# Designing a minibinder for aspartate 1-decarboxylase

The target is bacterial aspartate 1-decarboxylase.

Target sequence: MFRKVLHSKIHQAVVTEARPDYQGSLTIDANLLDQCGMRAHDAILVANCETGARFETYIFSGDRGSGVIGVNGAAAHLAKPGHRIIIIHWAYLDAKEAESHTPSVLLMNSDNTIREIVHHDLDRV

Starting binder sequence: EVVRLSYDGVEAAIEEEEVEGIYRIVFDIEVNGRTVPITYYFSPRLTEEEMERLFRRVVDRARR

Predicted starting complex, target first:
Amino acid sequence: MFRKVLHSKIHQAVVTEARPDYQGSLTIDANLLDQCGMRAHDAILVANCETGARFETYIFSGDRGSGVIGVNGAAAHLAKPGHRIIIIHWAYLDAKEAESHTPSVLLMNSDNTIREIVHHDLDRV
Amino acid sequence: EVVRLSYDGVEAAIEEEEVEGIYRIVFDIEVNGRTVPITYYFSPRLTEEEMERLFRRVVDRARR
């Protein structure tokens, strides 16, 4: 049996650009992708901290070190530059993988640099 | 007390904190040219072997 579990999360990144006429996606600085194990074209859930809007999309890789968080396509109506968003990435793990899995959470500064990386590995046996 | 670890040219002095059976460990690691705290919360406490293995993994991941 496979479980859908939190793989990693980018907590309170700041949207830097919105392109409503582009393909639906979220562009993310590739340095952030590397640090939380997300890859281009992976599916994600985005939650807007300012409006409460939630939408699913997929990842485009953005320039390394740029701090880019770009909302593309129809999603540009759901998040605007300056909004804080939560980017949630899922994994499908079997029971053995799930027992050893510890999700990574990137806590962000307002300039989209990483403030802290947090792992909660509670109830280990 | 402070645990001193060394791996692949990286040295760290780790102070473990405990509150109500939850243990907090912070590694200050260079990531993309910046020092970033990488924080783990554990329950139960890590063994020394588990801590060393975790440190190696944290260093390796930071170097990509």

All structures and changes in binding described here are computed predictions, not laboratory measurements.

## Binder loops and helix

What happens when leucine 46 is changed to aspartate? This binder loop residue rests against the target's Arg124.

Prediction: The variant ranks lower than the reference, meaning the best design so far, here the starting binder. It cannot be placed reliably on the target. Aspartate could in principle pair with arginine, but losing leucine's nonpolar surface may matter more.

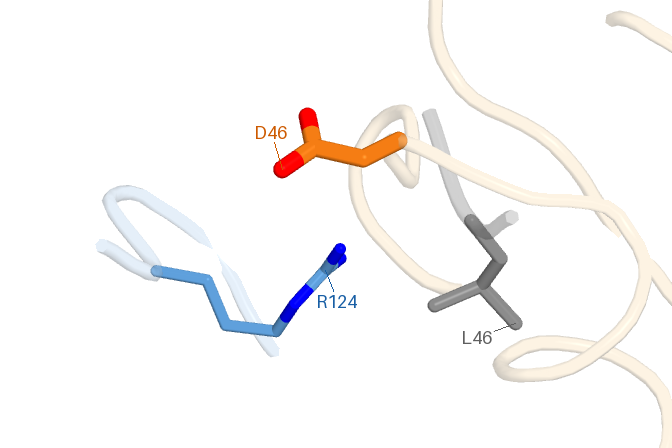
Leucine 46 to aspartate, laid onto the reference pose near Arg124, with the old side chain gray, the new one orange and the target blue. Only one of the repeated predictions is pictured each time, with dashes for its possible hydrogen bonds; the text goes by what most predictions agree on, which may be fewer bonds.

What does asparagine 32 to serine do? The asparagine, in another binder loop, lies against Asn31 of a target helix.

Prediction: The effect is about neutral, and the reference stays. The shorter serine only grazes Asn31, which suggests that this contact contributes little.

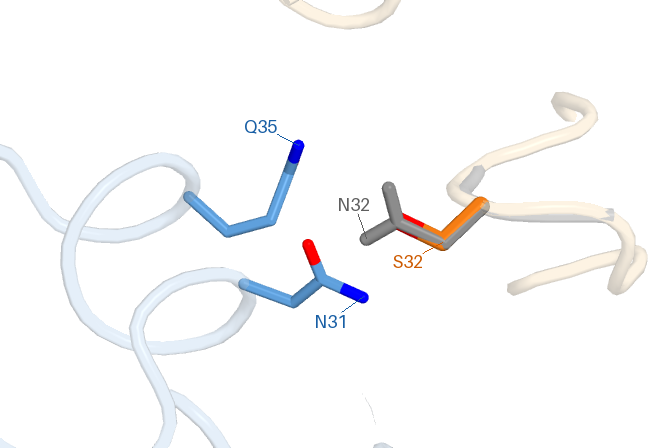
Asparagine 32 to serine, with the target's Asn31 and Gln35.

How does arginine 61 to glycine fare? Arg61, in the binder's helix, makes glancing contact with the target's Gln35 and Ser104.

Prediction: It ranks lower, and its position on the target is uncertain. With so little contact to lose, the likelier cause is that flexible glycine weakens the helix.

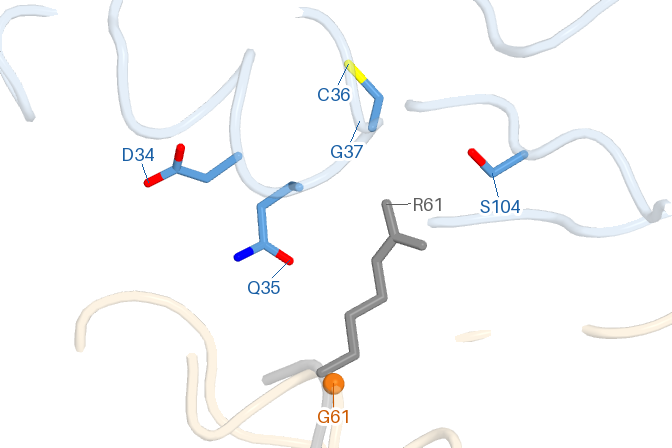
Arginine 61 to glycine, with target residues including Asp34, Gln35 and Ser104.

## The paired strand and neighboring loops

What follows from proline 37 to leucine? Pro37, in the binder's fifth strand, sits against the target's Arg115 and Glu116 and shares a backbone hydrogen bond with its Ile117.

Prediction: The effect is strongly negative, and no dependable bound arrangement emerges. Proline's ring restricts the backbone and may hold a shape suited to pairing with the target strand.

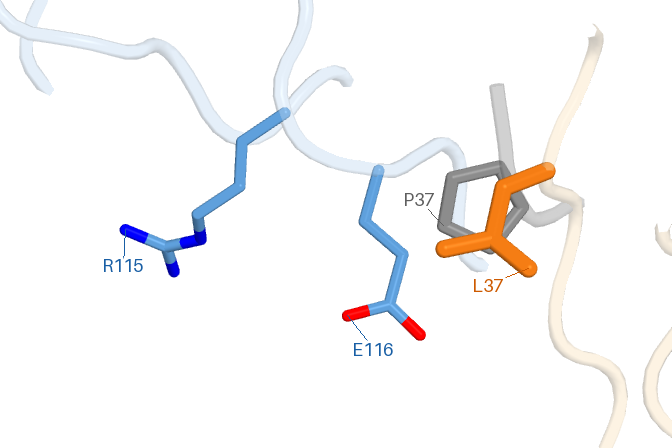
Proline 37 to leucine, overlaid on the reference pose beside the target's Arg115 and Glu116.

What if isoleucine 22 to arginine is combined with proline 44 to arginine? Ile22, in the binder's fourth strand, skims the target's Leu122. Pro44, in a loop, lies against the target's Arg124 and forms a backbone hydrogen bond with it.

Prediction: This variant ranks far higher and becomes the reference, carrying both mutations forward. Arg22 forms a salt bridge with the target's Asp121, and Arg44 hydrogen-bonds to the backbone of its Asp123. The binder's Phe42, Leu46 and Glu50 gain contact with the target's Val125, while its Phe42, Ser43 and Arg45 lose contacts with the target's Asp121, Leu122 and Arg124, respectively. Positive charge plausibly suits this aspartate-bearing tail, but neither mutation can be credited alone.

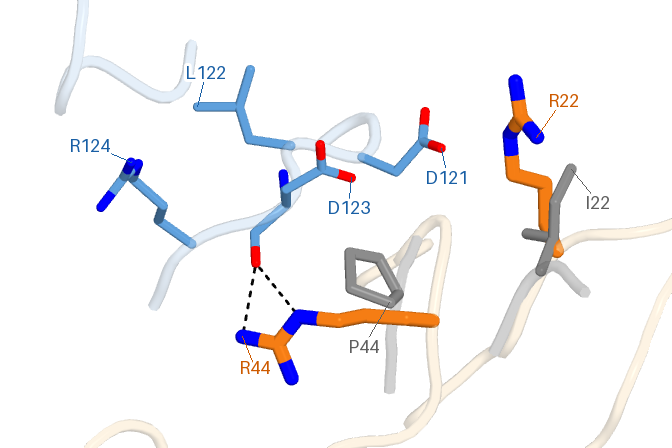
Isoleucine 22 to arginine and proline 44 to arginine, with target residues Asp121 through Arg124.

Does asparagine 32 to glutamine make a difference? The binder's Asn32 still leans on the target's Asn31.

Prediction: The ranking is essentially unchanged, so asparagine stays. The longer glutamine touches both Asn31 and Gln35 of the target and hydrogen-bonds to the Asn31 backbone. A polar bond at a loop may gain little over a bond to water.

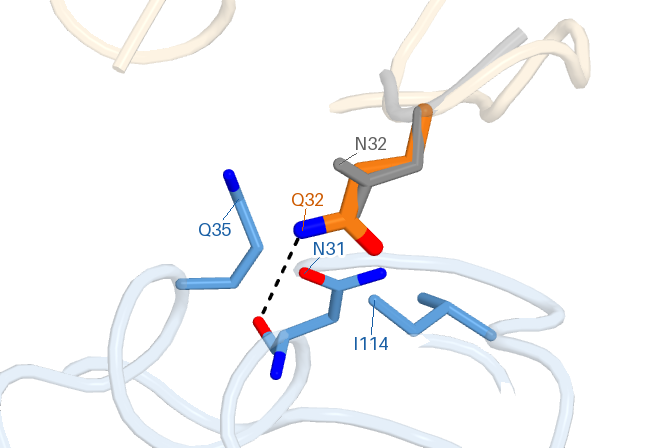
Asparagine 32 to glutamine, with the target's Asn31, Gln35 and Ile114.

What is the effect of threonine 39 to histidine? In the binder's fifth strand, Thr39 hydrogen-bonds to the target's Glu116, touches its Val118 and pairs through the backbone with its Ile117 and His119.

Prediction: The effect is negative. Histidine keeps the backbone pairing but loses the Glu116 and Val118 contacts. The binder's Tyr41 also loses its backbone bond to the target's Asp121, although Asn32 and Arg61 gain hydrogen bonds elsewhere. Threonine probably fits because it favors strands and offers both a hydroxyl and a small nonpolar surface.

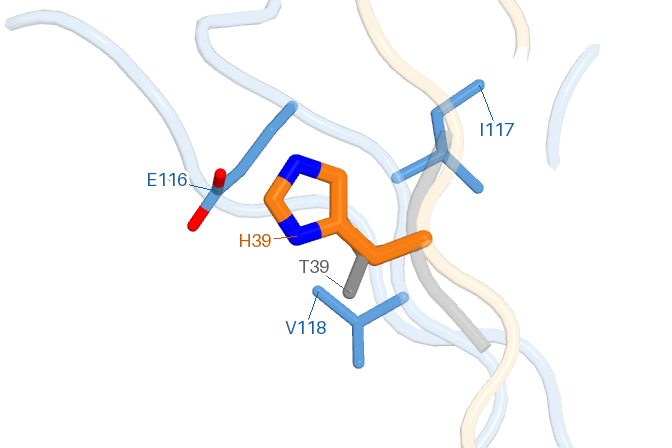
Threonine 39 to histidine, with the target's Glu116, Ile117 and Val118.

## The helix and the strand edge

What comes of valine 58 to alanine? This residue in the binder's helix has no consistent contact with the target.

Prediction: The variant ranks higher and is the new reference. Ala58 makes no consistent contact either. The binder's Arg61 gains a backbone hydrogen bond with the target's Gln35, while its Arg57 loses a bond to the backbone of the target's Val125. The benefit is presumably indirect: alanine favors helices more than valine does and may let this one settle differently.

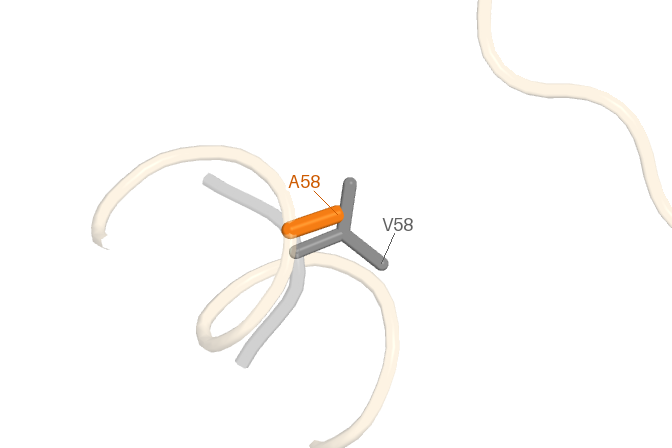
Valine 58 to alanine, with no target residue close enough to draw.

How does proline 37 to serine compare? The binder's Pro37 now touches the target's Glu116 and keeps its backbone bond with Ile117.

Prediction: It ranks far lower. Serine retains both interactions and adds a backbone bond with the target's Arg115. The binder's Arg34 and Phe42 gain contacts too, but its Val31, Asn32 and Val36 lose theirs with the target's Gln35, Asn31 and Glu116. Since both leucine and serine do poorly here, proline's backbone constraint seems more valuable than an extra hydrogen bond.

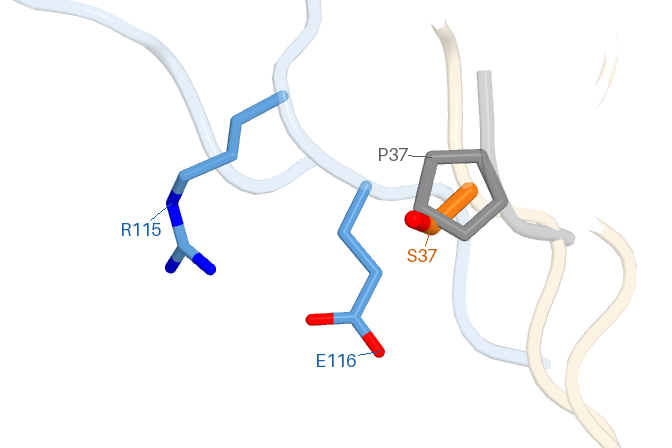
Proline 37 to serine, with the target's Arg115 and Glu116.

What about valine 36 to tyrosine together with arginine 64 to asparagine? Val36, in the binder's fifth strand, touches the target's Glu116. Arg64, at the binder's end, rests on the target's Asp34 and hydrogen-bonds to its backbone.

Prediction: The combined effect is strongly negative. Tyr36 lies against the target's Ile114 and Ile117, while Asn64 hardly reaches Asp34. The binder's Arg61 loses its backbone bond with Gln35, and Arg57 regains its bond to Val125. A bulky ring may crowd the strand edge, or the positive charge near Asp34 may be missed; the variant cannot separate these explanations.

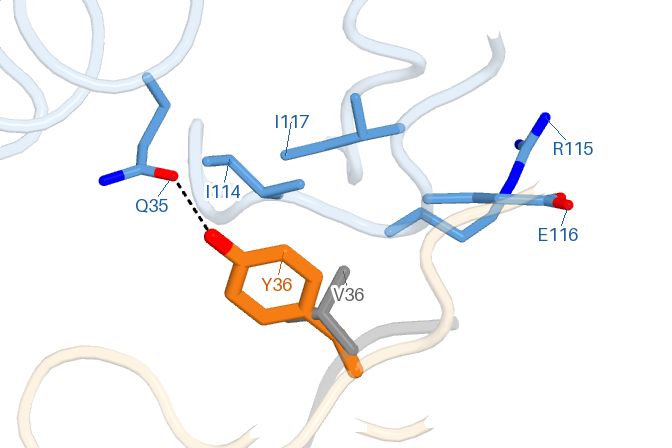
Valine 36 to tyrosine, with the target's Gln35 and Ile114 through Ile117.

## Around the target's Gln35 and Ile117

What does alanine 62 to arginine bring? Near the end of the binder's helix, Ala62 makes a backbone hydrogen bond with the target's Gln35.

Prediction: The variant ranks about level with the reference and is not kept. Arg62 also hydrogen-bonds to Gln35, though the binder's Arg61 loses its own bond there. The binder's Thr39 and Arg57 gain contacts with the target's Glu116 and Val125. Arginine is flexible and comfortable in helices, which may explain why it is tolerated.

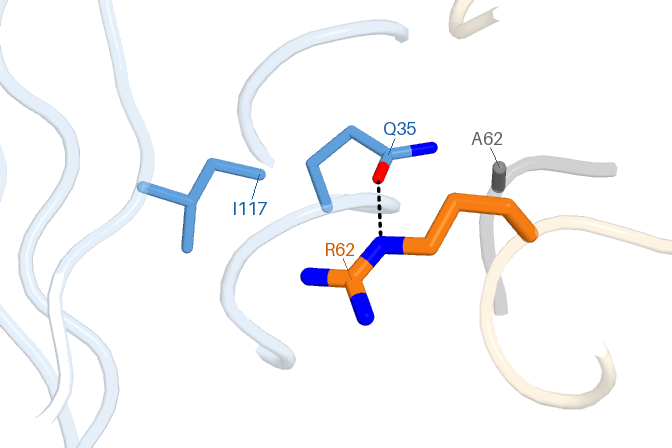
Alanine 62 to arginine, with the target's Gln35 and Ile117.

What happens with isoleucine 38 to lysine? Ile38, in the binder's fifth strand, makes a nonpolar contact with the target's Ile117.

Prediction: The ranking falls sharply. Lysine still touches Ile117, and the binder's Val36 gains contact with the target's Ile114, but Arg61 loses its backbone bond with Gln35. The likely cost is a charged group in a hydrophobic spot, where branched isoleucine suits both the strand and its neighbor.

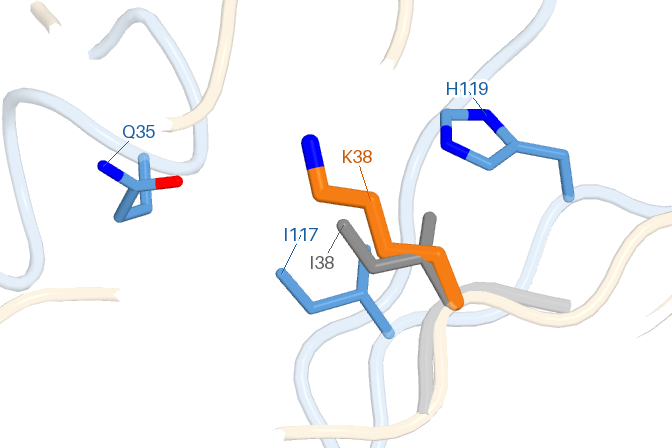
Isoleucine 38 to lysine, with the target's Gln35, Ile117 and His119.

How does alanine 62 to isoleucine turn out? The binder's Ala62 is bonded through its backbone to the target's Gln35.

Prediction: The effect is negative. Ile62 loses that bond and merely brushes the target's Gln35 and Ile117. As with serine at position 37, the binder's Val31, Asn32 and Val36 lose contacts while Arg34 and Phe42 gain them. Because arginine is tolerated, size alone is an unlikely cause; branching next to the backbone may fit poorly here.

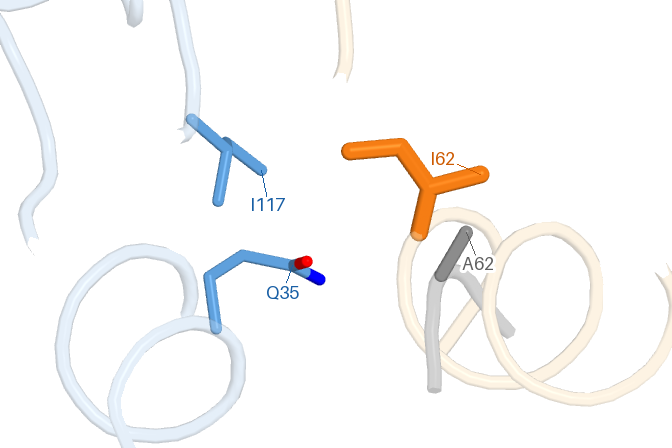
Alanine 62 to isoleucine, with the target's Gln35 and Ile117.

## Strand faces and an adjoining loop

What results from valine 31 to arginine plus tyrosine 40 to glycine? Val31, in the binder's fourth strand, touches the target's Gln35. Tyr40, in the fifth, lies against the target's His119.

Prediction: The pair ranks much lower. Arg31 still meets Gln35, but Gly40 scarcely contacts His119. The binder's Asn32 loses touch with the target's Asn31, while Arg61 comes to rest on Gln35. Removing the aromatic ring and loosening the strand is a plausible cause, although Arg31 may contribute.

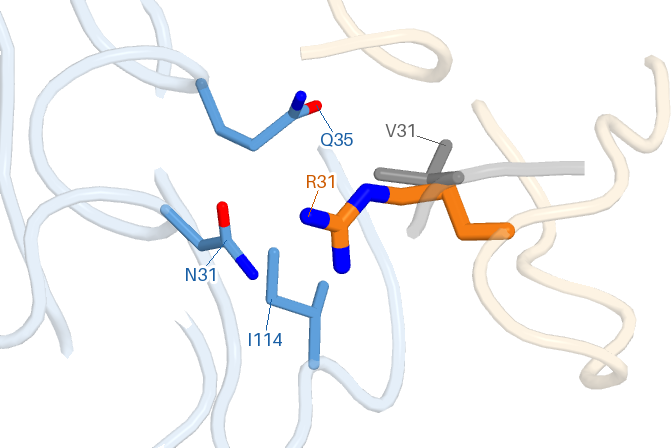
Valine 31 to arginine, with the target's Asn31, Gln35 and Ile114.

Does asparagine 32 to threonine matter? In the reference, this binder loop residue contacts the target's Asn31.

Prediction: There is no appreciable effect, and asparagine remains. Threonine makes the same contact. Together with serine and glutamine, it suggests that this position accepts a range of uncharged polar side chains.

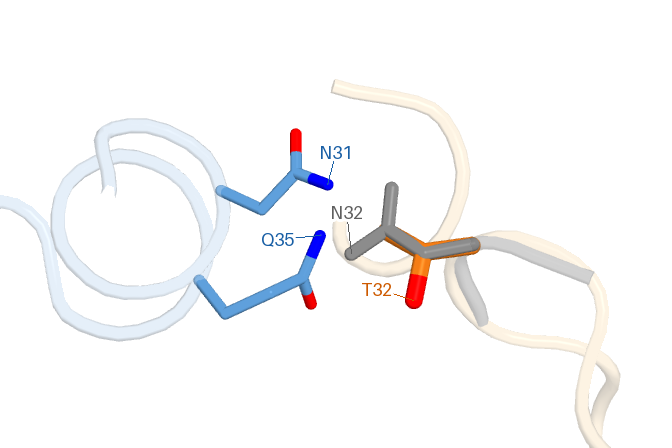
Asparagine 32 to threonine, with the target's Asn31 and Gln35.

What does tyrosine 40 to aspartate do? The binder's Tyr40 sits against His119 of the target strand.

Prediction: The effect is strongly negative, leaving the binder without a reliable placement. Aspartate is short, charged and a poor strand former. This single mutation supports the inference that a large aromatic side chain matters beside His119.

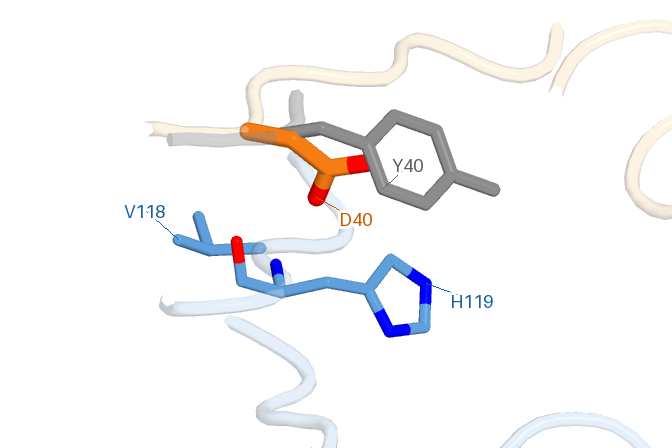
Tyrosine 40 to aspartate, laid onto the reference pose with the target's Val118 and His119.

## The second strand and the helix

What follows from alanine 12 to lysine? Ala12, in the binder's second strand, has no lasting contact with the target.

Prediction: The variant ranks lower. Lys12 has no lasting target contact either, so the contacts do not explain the result.

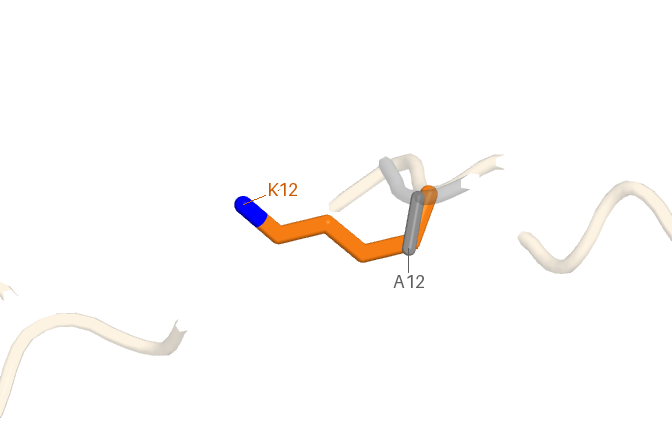
Alanine 12 to lysine, with no target residue near enough to show.

How does arginine 61 to asparagine fare? The binder's Arg61 now hydrogen-bonds to the target's Ser104 and, through its backbone, to Gln35.

Prediction: The effect is positive, and this variant becomes the reference. Asn61 keeps the Gln35 bond and gives up Ser104, while the binder's Arg57 regains its bond to the backbone of the target's Val125. A compact polar residue may suit the helix end while avoiding glycine's flexibility, though glycine was tried in an earlier reference.

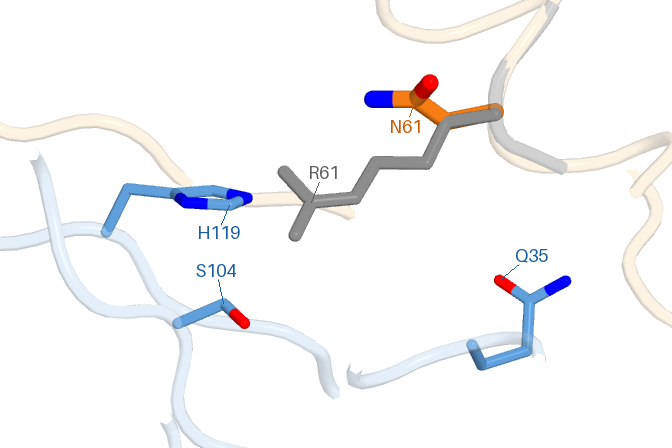
Arginine 61 to asparagine, with the target's Gln35, Ser104 and His119.

## What this target wants from a binder

The best design carries isoleucine 22 to arginine, proline 44 to arginine, valine 58 to alanine and arginine 61 to asparagine. It ranks far higher than the start, and its interface is predicted with confidence.

Final binder sequence: EVVRLSYDGVEAAIEEEEVEGRYRIVFDIEVNGRTVPITYYFSRRLTEEEMERLFRRAVDNARR

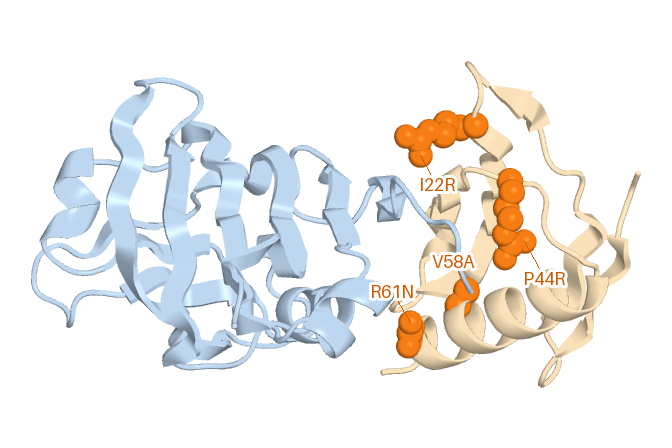
The whole final complex, with the target pale blue, the binder pale orange and side chains that differ from the start as orange spheres.

The predictions favor a binder strand, Pro37 through Ser43, paired backbone to backbone with the target from Ile117 to Leu122. Along it they favor proline at 37, hydrophobic isoleucine at 38 against the target's Ile117, threonine at 39 beside its Glu116, and aromatic tyrosine at 40 against its His119.

At the target's tail, they favor binder arginines at 22 and 44, tested only together, facing Asp121 and Asp123. The binder's nonpolar Phe42, Leu46 and Leu54 gather around the target's Val125. In the binder's helix, alanine at 58 and asparagine at 61 are preferred, with the backbone at 61 and 62 bonded to the target's Gln35. Binder position 32 tolerates every polar replacement tried.

The predictions argue against replacing the binder's Pro37, placing lysine at 12 or 38, or placing aspartate at 40 or 46. They also disfavor histidine at 39, glycine at 61 and isoleucine at 62. Extra hydrogen bonds alone do not reliably improve predicted binding; side chains that suit both the local backbone and the facing target surface appear to matter more.